Engineer: The target is a Spy/CpxP family protein refolding chaperone from Hyphomicrobiales.

Its sequence: MNLRKISLTILTILPTAGAALAQEADLARSAGPAAANQAMACQADQHVDGQLAFIKAELRITQEQEPVWSVFAESFRADKQRKTEACFAAQEQARKMTSASLLDSMKLMETRLSEQLDSLRSMEAAIQPLYGMLSKDQRKKADEILRGGPGM

The starting 82-residue minibinder: SPRKAMVFEKLSRLKDLGPEAKQLMFEILDLVDEFDESDDPDERADLLIEIGEKLSELEDHFPDDKVAIGAVSMARWAVRLD

Folding the sequences together gives this model.
């Protein structure tokens, strides 16, 4: 394996970015496979510009559609940033409550599910104006590429 | 599997795949099938690590191609859907 291809290598190239690196490492150490999966979820916005560029290119957004695309893209970025901040905040809170009671752990789960629902609702509201201006062929492509996408 | 199909949909948009990159794509898809079939949390974690490593390796075939990097990023997200 090439050392530059290891995700940790990318994070160590930024030696002063300690909080994000420490959060990911702490999560991976404390809970195993589920924690590793959650750490990647907290980093979900890491390639937001690339994700938007991919979506725009695949949809072949026209000049007429650019204004509505730009509104969607702004909402997409804001939602991803908010989700990342909420994800790290929730992990920090959970770490501080290492002896959490049953009720505290149920509340943490309720909070996380509520945040996921709010994110879905926000992204639904953001994509509807764009989707409404897409052609039939563009909608088919959007259905193919956005299914399973970040926040979708 | 639905997860495999979603990963394939993102990765199939990569252009000019050489033989090594094509092999990586097939290996990723096989690992996603293994991940979907596994009930063992430790095995699932190992598979996610391996999938992530191969996705990073595939990404390196497209340096400075923001759209291709985006496609790989979308595939990474699709792998983690429950």
């Amino acid at each position: 394996m090439n050392l530059r291809k290891i995700s940790l290598t990318i994070l160590t190239i930024l030696p002063t970015a300690g909080a994000a690196l420490a959060q990911e490492a702490d999560l991976a150490r404390s809970a195993g496979p589920a924690a590793a999966n959650q750490a990647m979820a907290c980093q979900a916005d890491q390639h937001v510009d690339g994700q938007l560029a991919f979506i725009k290119a695949e949809l072949r957004i026209t000049q007429e559609q650019e204004p509505v695309w730009s509104v969607f893209a702004e909402s997409f970025r804001a939602d991803k940033q908010r989700k990342t901040e909420a994800c790290f905040a929730a992990q920090e809170q959970a770490r501080k409550m290492t002896s959490a009671s049953l009720l505290d752990s149920m509340k943490l789960m309720e909070t996380r599910l509520s945040e996921q629902l709010d994110s879905l609702r926000s992204m639904e509201a953001a994509i509807q104006p764009l989707y409404g201006m897409l052609s039939k062929d563009q909608r088919k492509k959007a259905d193919e590429i956005l299914r399973g996408g970040p926040g979708m | 599997s639905p997860r495999k199909a979603m990963v394939f949909e993102k990765l199939s948009r990569l252009k000019d795949l050489g033989p090594e990159a094509k092999q990586l794509m097939f290996e990723i898809l096989d690992l996603v099938d293994e991940f979907d079939e596994s009930d063992d949390p430790d095995e699932r974690a190992d598979l996610l690590i391996e999938i992530g490593e191969k996705l990073s390796e595939l990404e390196d075939h497209f340096p400075d191609d923001k759209v291709a990097i985006g496609a790989v990023s979308m595939a990474r997200w699709a792998v983690r859907l429950d």

Where do they meet?

Analyst: Binder helix 4 lies across target His47, Gln51, Phe54 and the loop from Gly148 to Pro150, while helix 1 meets target Glu58, Glu144 and Arg147. All structures and outcomes here are computed predictions, not measurements.

Engineer: What happens to predicted affinity when Glu9Arg is introduced into the binder?

Analyst: Predicted affinity rises, making this candidate the incumbent, the design that further mutations build on. This helix 1 position loses its salt bridge to target Arg147 but still rests against target Glu144, which may prefer a positive neighbour.

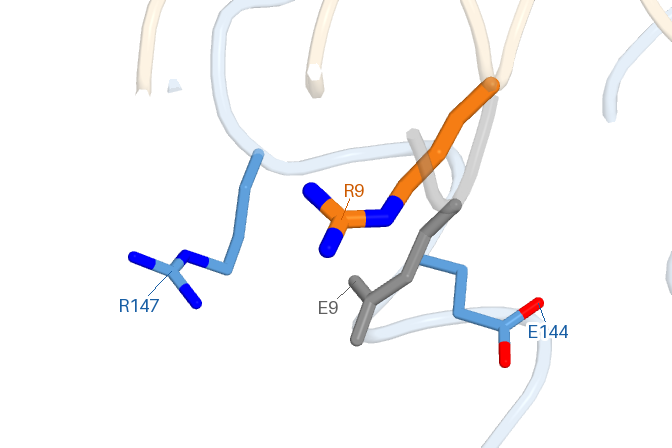
Glu9Arg near Glu144 and Arg147, with the old side chain gray, the new orange and target residues blue. Here and below, any dashes link polar atoms that lie close in one sampled model; the text goes by what most predictions agree on, which may be fewer bonds.

Engineer: Is Ile69Lys+Arg76Phe predicted to improve binding?

Analyst: No, a large regression is predicted. These helix 4 positions lose their light contacts with target His47 and Met40, respectively, and the binder shifts. Neither mutation can be blamed alone.

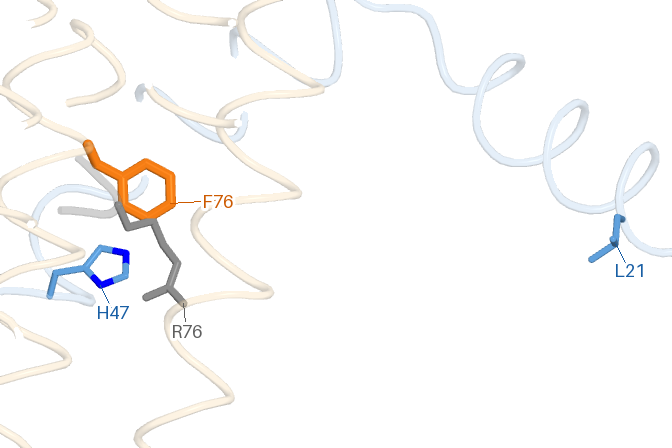
Arg76Phe, with target Leu21 and His47.

Engineer: Would Ser73Asp+Leu81Asp be a gain or a loss?

Analyst: A large predicted loss. Asp73 in helix 4 keeps serine's contacts with target His47 and Gln51, and loop residue 81 goes from grazing target Asn37 to a backbone hydrogen bond with it. The contacts don't explain the loss, though burying a charge at 73 may be costly.

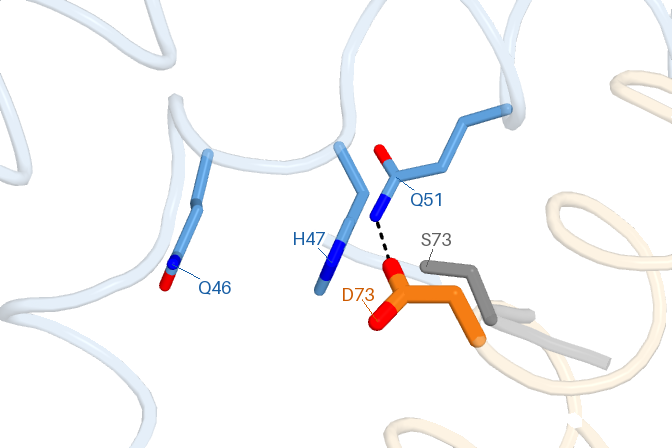
Ser73Asp, with target Gln46, His47 and Gln51.

Engineer: Would one expect Arg76His+Ala78Val to bind less well than the incumbent?

Analyst: Yes, it is predicted to bind much more weakly. Position 76 brushes target Leu21 instead of Met40, position 78 loses its backbone hydrogen bond to target Gly148, and the binder moves. Branched valine may fit poorly where helix 4 meets that loop.

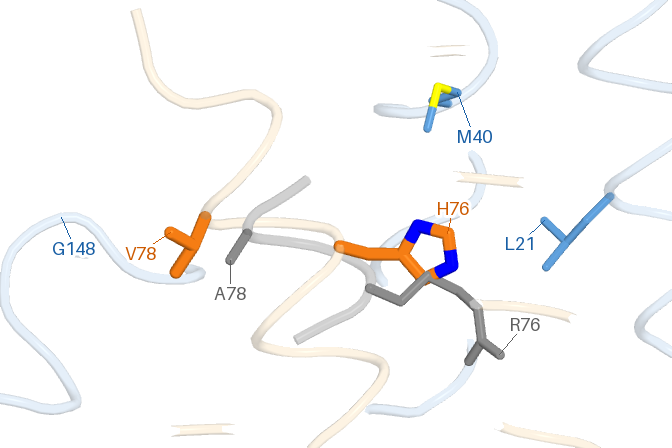
Arg76His+Ala78Val, with target Leu21, Met40 and Gly148.

Engineer: Is Ala45Trp+Ile49Trp better, worse or the same?

Analyst: About the same in predicted binding, so the incumbent stays. These helix 3 positions already touch target Arg29 and Ala25. In a shifted pose, the tryptophans also reach target Ala28, Gly32, Pro33 and Ala36, but the broader contact brings no evident benefit.

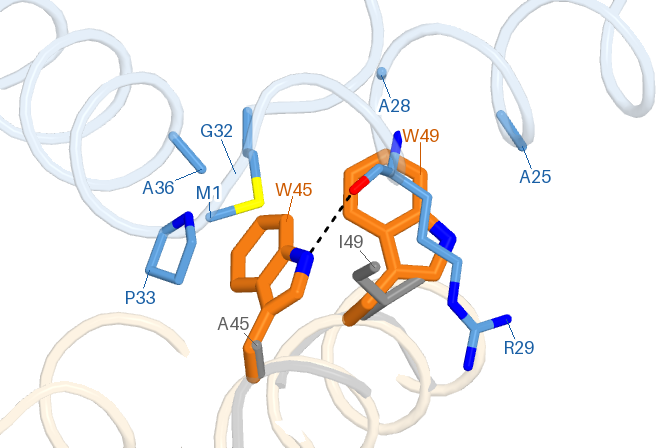
Ala45Trp+Ile49Trp near target Ala25, Arg29 and Pro33, with the old binder laid onto the new pose.

Engineer: Would Asp46His+Gly70Arg+Trp77Leu be expected to bind more weakly or more strongly?

Analyst: Far more weakly, by prediction, with no reliable placement of the binder. In the incumbent, Asp46 pairs with target Arg29, Gly70 lies close to target Gly50, Gln51 and Phe54, and Trp77 covers target Met40, Ala44 and Pro150. Crowding at 70 or losing the large ring could each matter.

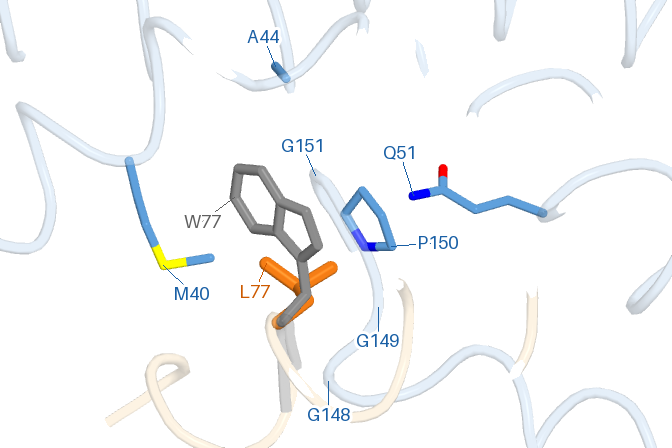
Trp77Leu laid onto the earlier pose, near target Met40, Ala44 and Pro150.

Engineer: What does Ser56Asn+Lys66Glu do to computed affinity?

Analyst: Modelled affinity rises, and this becomes the incumbent. Position 56 in helix 3 makes no stable contact either way, while Glu66 in helix 4 touches target Asp49, Gly50 and Ala53, as lysine did. An acid beside an acid hardly explains the gain. Elsewhere, binder Met74 reaches target Gly149 and binder Arg80 hydrogen-bonds to target Asn37, which may help.

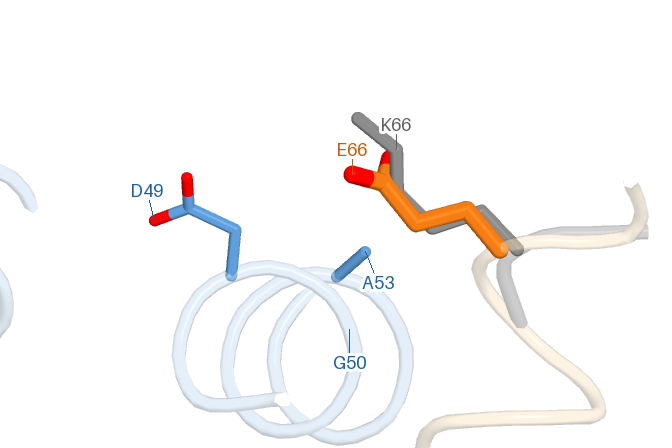
Lys66Glu, with target Asp49, Gly50 and Ala53.

Engineer: Is Asp16Gly+Gly52Ser an improvement?

Analyst: No, predicted binding is far worse, and the binder sits differently. Neither loop position 16 nor helix 3 position 52 holds the target before or after, so the effect may come through the binder's own shape.

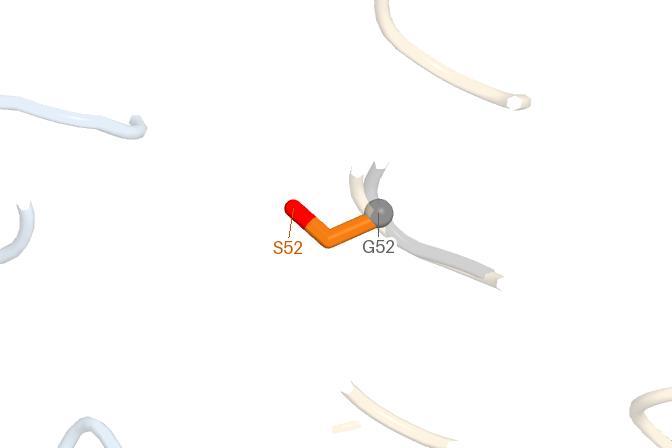
Gly52Ser, with the old binder laid onto the new pose and no target residue close enough to draw.

Engineer: On this incumbent, would Ile69Lys+Arg76Phe be a gain or a loss?

Analyst: Again a large predicted loss. Phe76 reaches target Ala17, Ala20, Leu21 and Met40, where arginine had no lasting contact. But position 69 lets go of target His47 and the binder shifts, so the new hydrophobic contacts apparently fail to compensate.

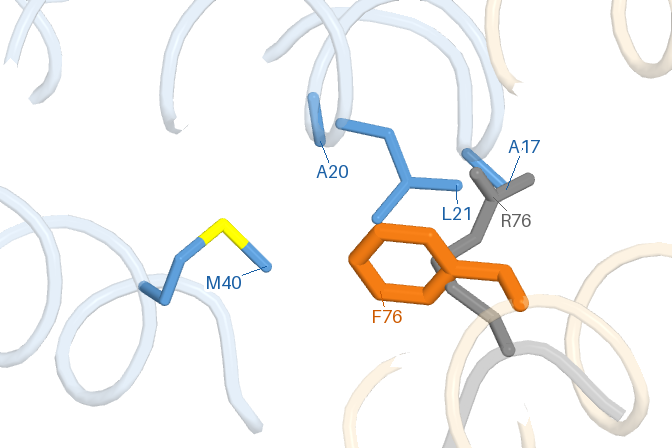
Arg76Phe, with target Ala17, Ala20, Leu21 and Met40.

Engineer: Is Leu48Arg+Arg76Phe expected to bind less well than the incumbent?

Analyst: Yes, predicted binding is much weaker. Neither position engages the target before or after, yet the pose moves. Binder Lys10 loses its hydrogen bond to target Arg147, and binder Asp46 its salt bridge. A charge replacing leucine might disturb the packing of helix 3.

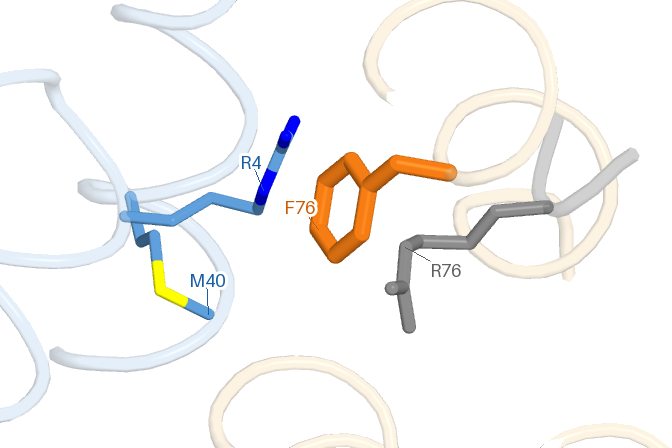
Arg76Phe, with target Arg4 and Met40.

Engineer: How does Ala21Pro+Ile69Lys+Arg76Phe compare with the incumbent?

Analyst: Far worse, as modelled. Position 21 in helix 2 stays off the target. Phe76 again finds the hydrophobic patch, but Lys69 leaves target His47, and binder Glu66 loses target Asp49, Gly50 and Ala53, suggesting that this end of helix 4 lifts away.

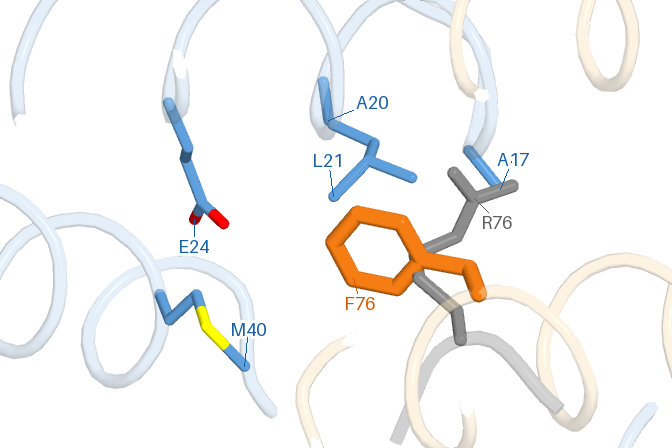
Arg76Phe, with target Ala17, Ala20, Leu21, Glu24 and Met40.

Engineer: Would Asp46Glu weaken predicted binding or strengthen it?

Analyst: Probably neither; the predictions are roughly equal, and Asp46 stays. The longer acid in helix 3 loses the salt bridge to target Arg29, so that pairing seems dispensable.

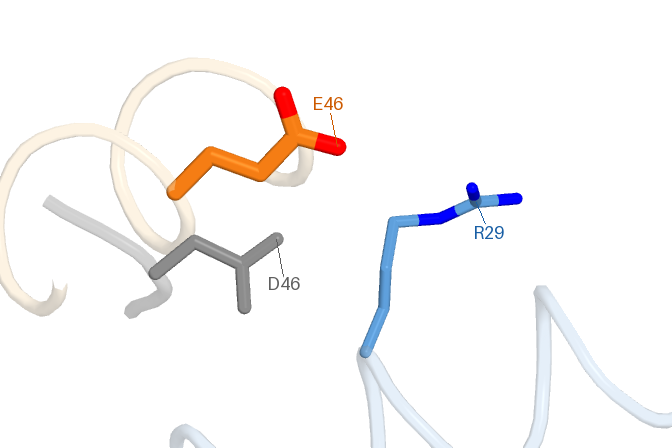
Asp46Glu, with target Arg29.

Engineer: What happens to modelled affinity with Gly70Tyr+Leu81Val?

Analyst: Predicted affinity falls sharply, and no dependable pose emerges. Binder Leu81 only grazed target Gly148, while Gly70 faced target Gly50, Gln51 and Phe54. Both arginine and tyrosine at 70 accompany this failure, suggesting little room there, although neither appears alone.

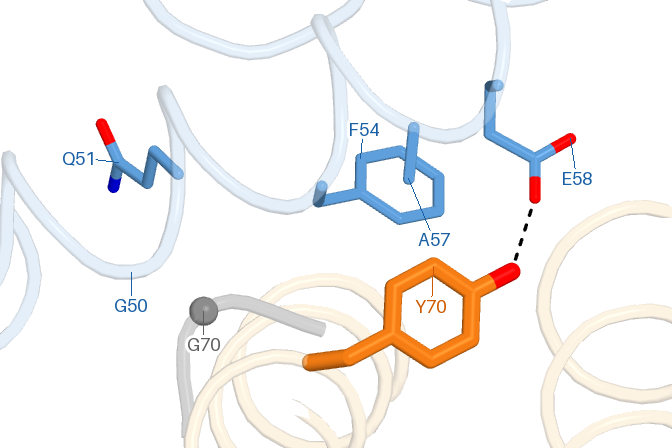
Gly70Tyr, with target Gly50, Gln51 and Phe54.

Engineer: Does Pro41Val+Asp42Phe+Glu66Asn improve on the incumbent?

Analyst: No, it is a large computed regression. In helix 3, position 41 stays out of contact and 42 loses its slight touch on target Arg29. Asn66 only skims the target residues glutamate rested against. The binder shifts and loses hydrogen bonds to target Arg147 and Gly148, with no single mutation clearly responsible.

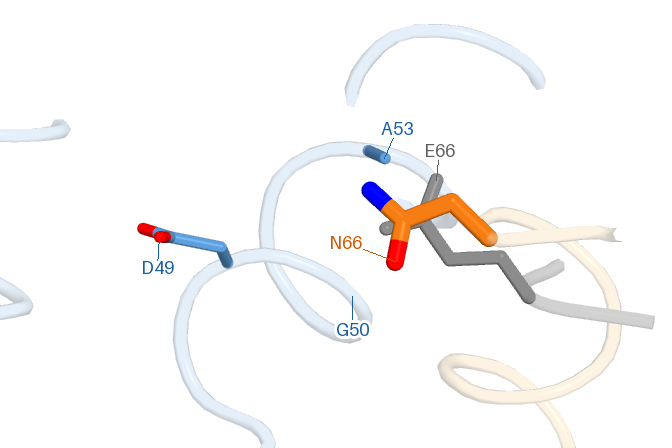
Glu66Asn, with target Asp49, Gly50 and Ala53.

Engineer: Is Ile49Ser+Ala78Met a gain or a loss?

Analyst: A predicted loss. Ser49 gives up isoleucine's contact with target Glu24. The binder shifts, and Met78 merely brushes target Ile145, Gly148 and Gly149, losing alanine's backbone hydrogen bond. Like valine, methionine may be too bulky here.

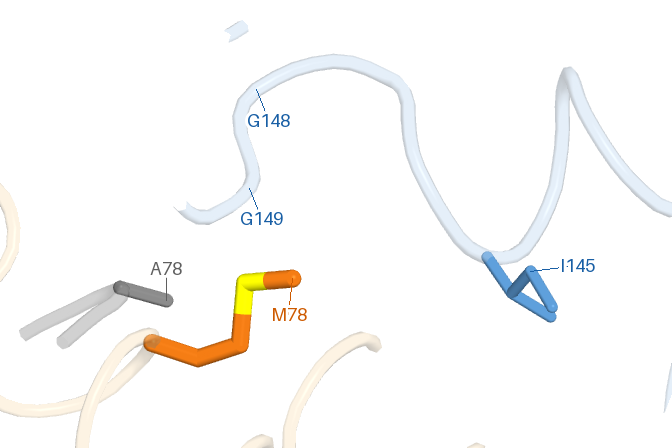
Ala78Met, with target Ile145, Gly148 and Gly149.

Engineer: Would one expect Leu48Phe+Ile49Thr+Ala78Ser to bind less well?

Analyst: No, better binding is expected, and this candidate becomes the incumbent. Position 48 remains off the target, and 49 trades target Glu24 for Ala25. Ser78 keeps the backbone hydrogen bond to target Gly148 and adds one from its hydroxyl. A small polar group plausibly suits that exposed backbone, but the gain belongs to the mutations together.

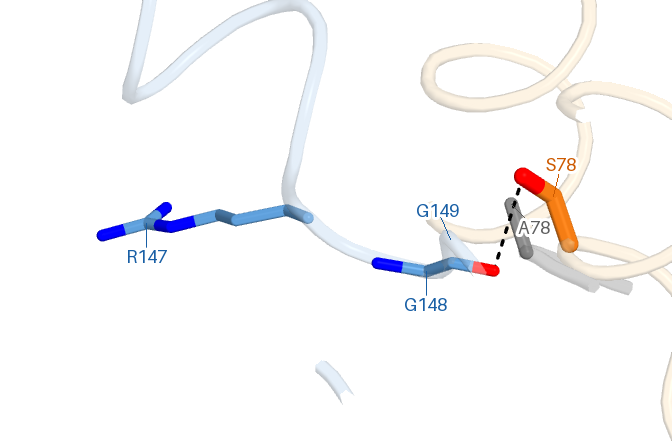
Ala78Ser, with target Arg147, Gly148 and Gly149.

Engineer: Would Asp46Glu now make predicted binding weaker or stronger?

Analyst: Neither; predicted binding is again about equal, so the incumbent stays. The salt bridge to target Arg29 once more disappears at no apparent cost.

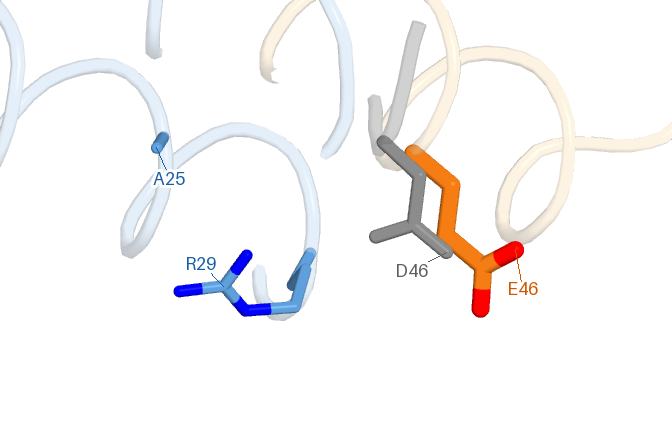
Asp46Glu, with target Ala25 and Arg29.

Engineer: Which design is best overall?

Analyst: The one carrying Glu9Arg+Leu48Phe+Ile49Thr+Ser56Asn+Lys66Glu+Ala78Ser. It is predicted to bind far better than the start, with a confidently modelled interface.

Its sequence: SPRKAMVFRKLSRLKDLGPEAKQLMFEILDLVDEFDESDDPDERADLFTEIGEKLNELEDHFPDDEVAIGAVSMARWSVRLD

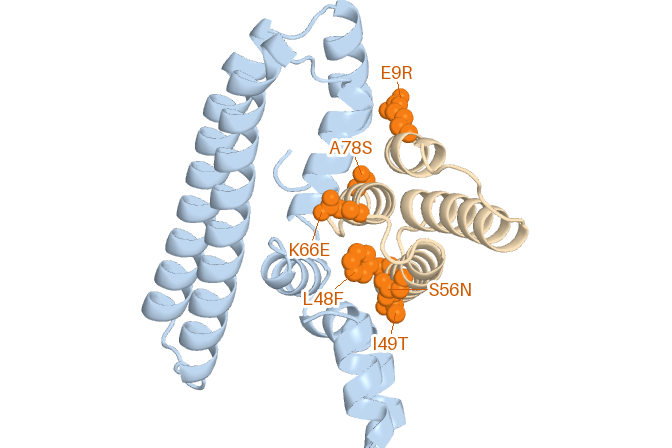
The final complex, with the target pale blue, the binder pale orange and mutated side chains as orange spheres.

Engineer: What does this target want from a binder?

Analyst: The predictions favor a close-fitting helix 4, with hydrophobic Val67, Ala71 and Met74 against target Phe54, Ile69 against target His47, and Trp77 across target Met40 and Pro150. Small polar Ser73 and Ser78 hydrogen-bond to target Gln51 and Gly148. Helix 1 supplies positive side chains: Arg9 beside target Glu144, Lys10 at the backbone of target Ile145 and Arg147, and Arg13 paired with target Glu58. Helix 3 tolerates more variety at 45, 46 and 49.

They disfavor bulk at binder positions 70 and 78, lysine at 69, phenylalanine at 76, and aspartates at 73 and 81, though each of these warnings rests on combined mutations.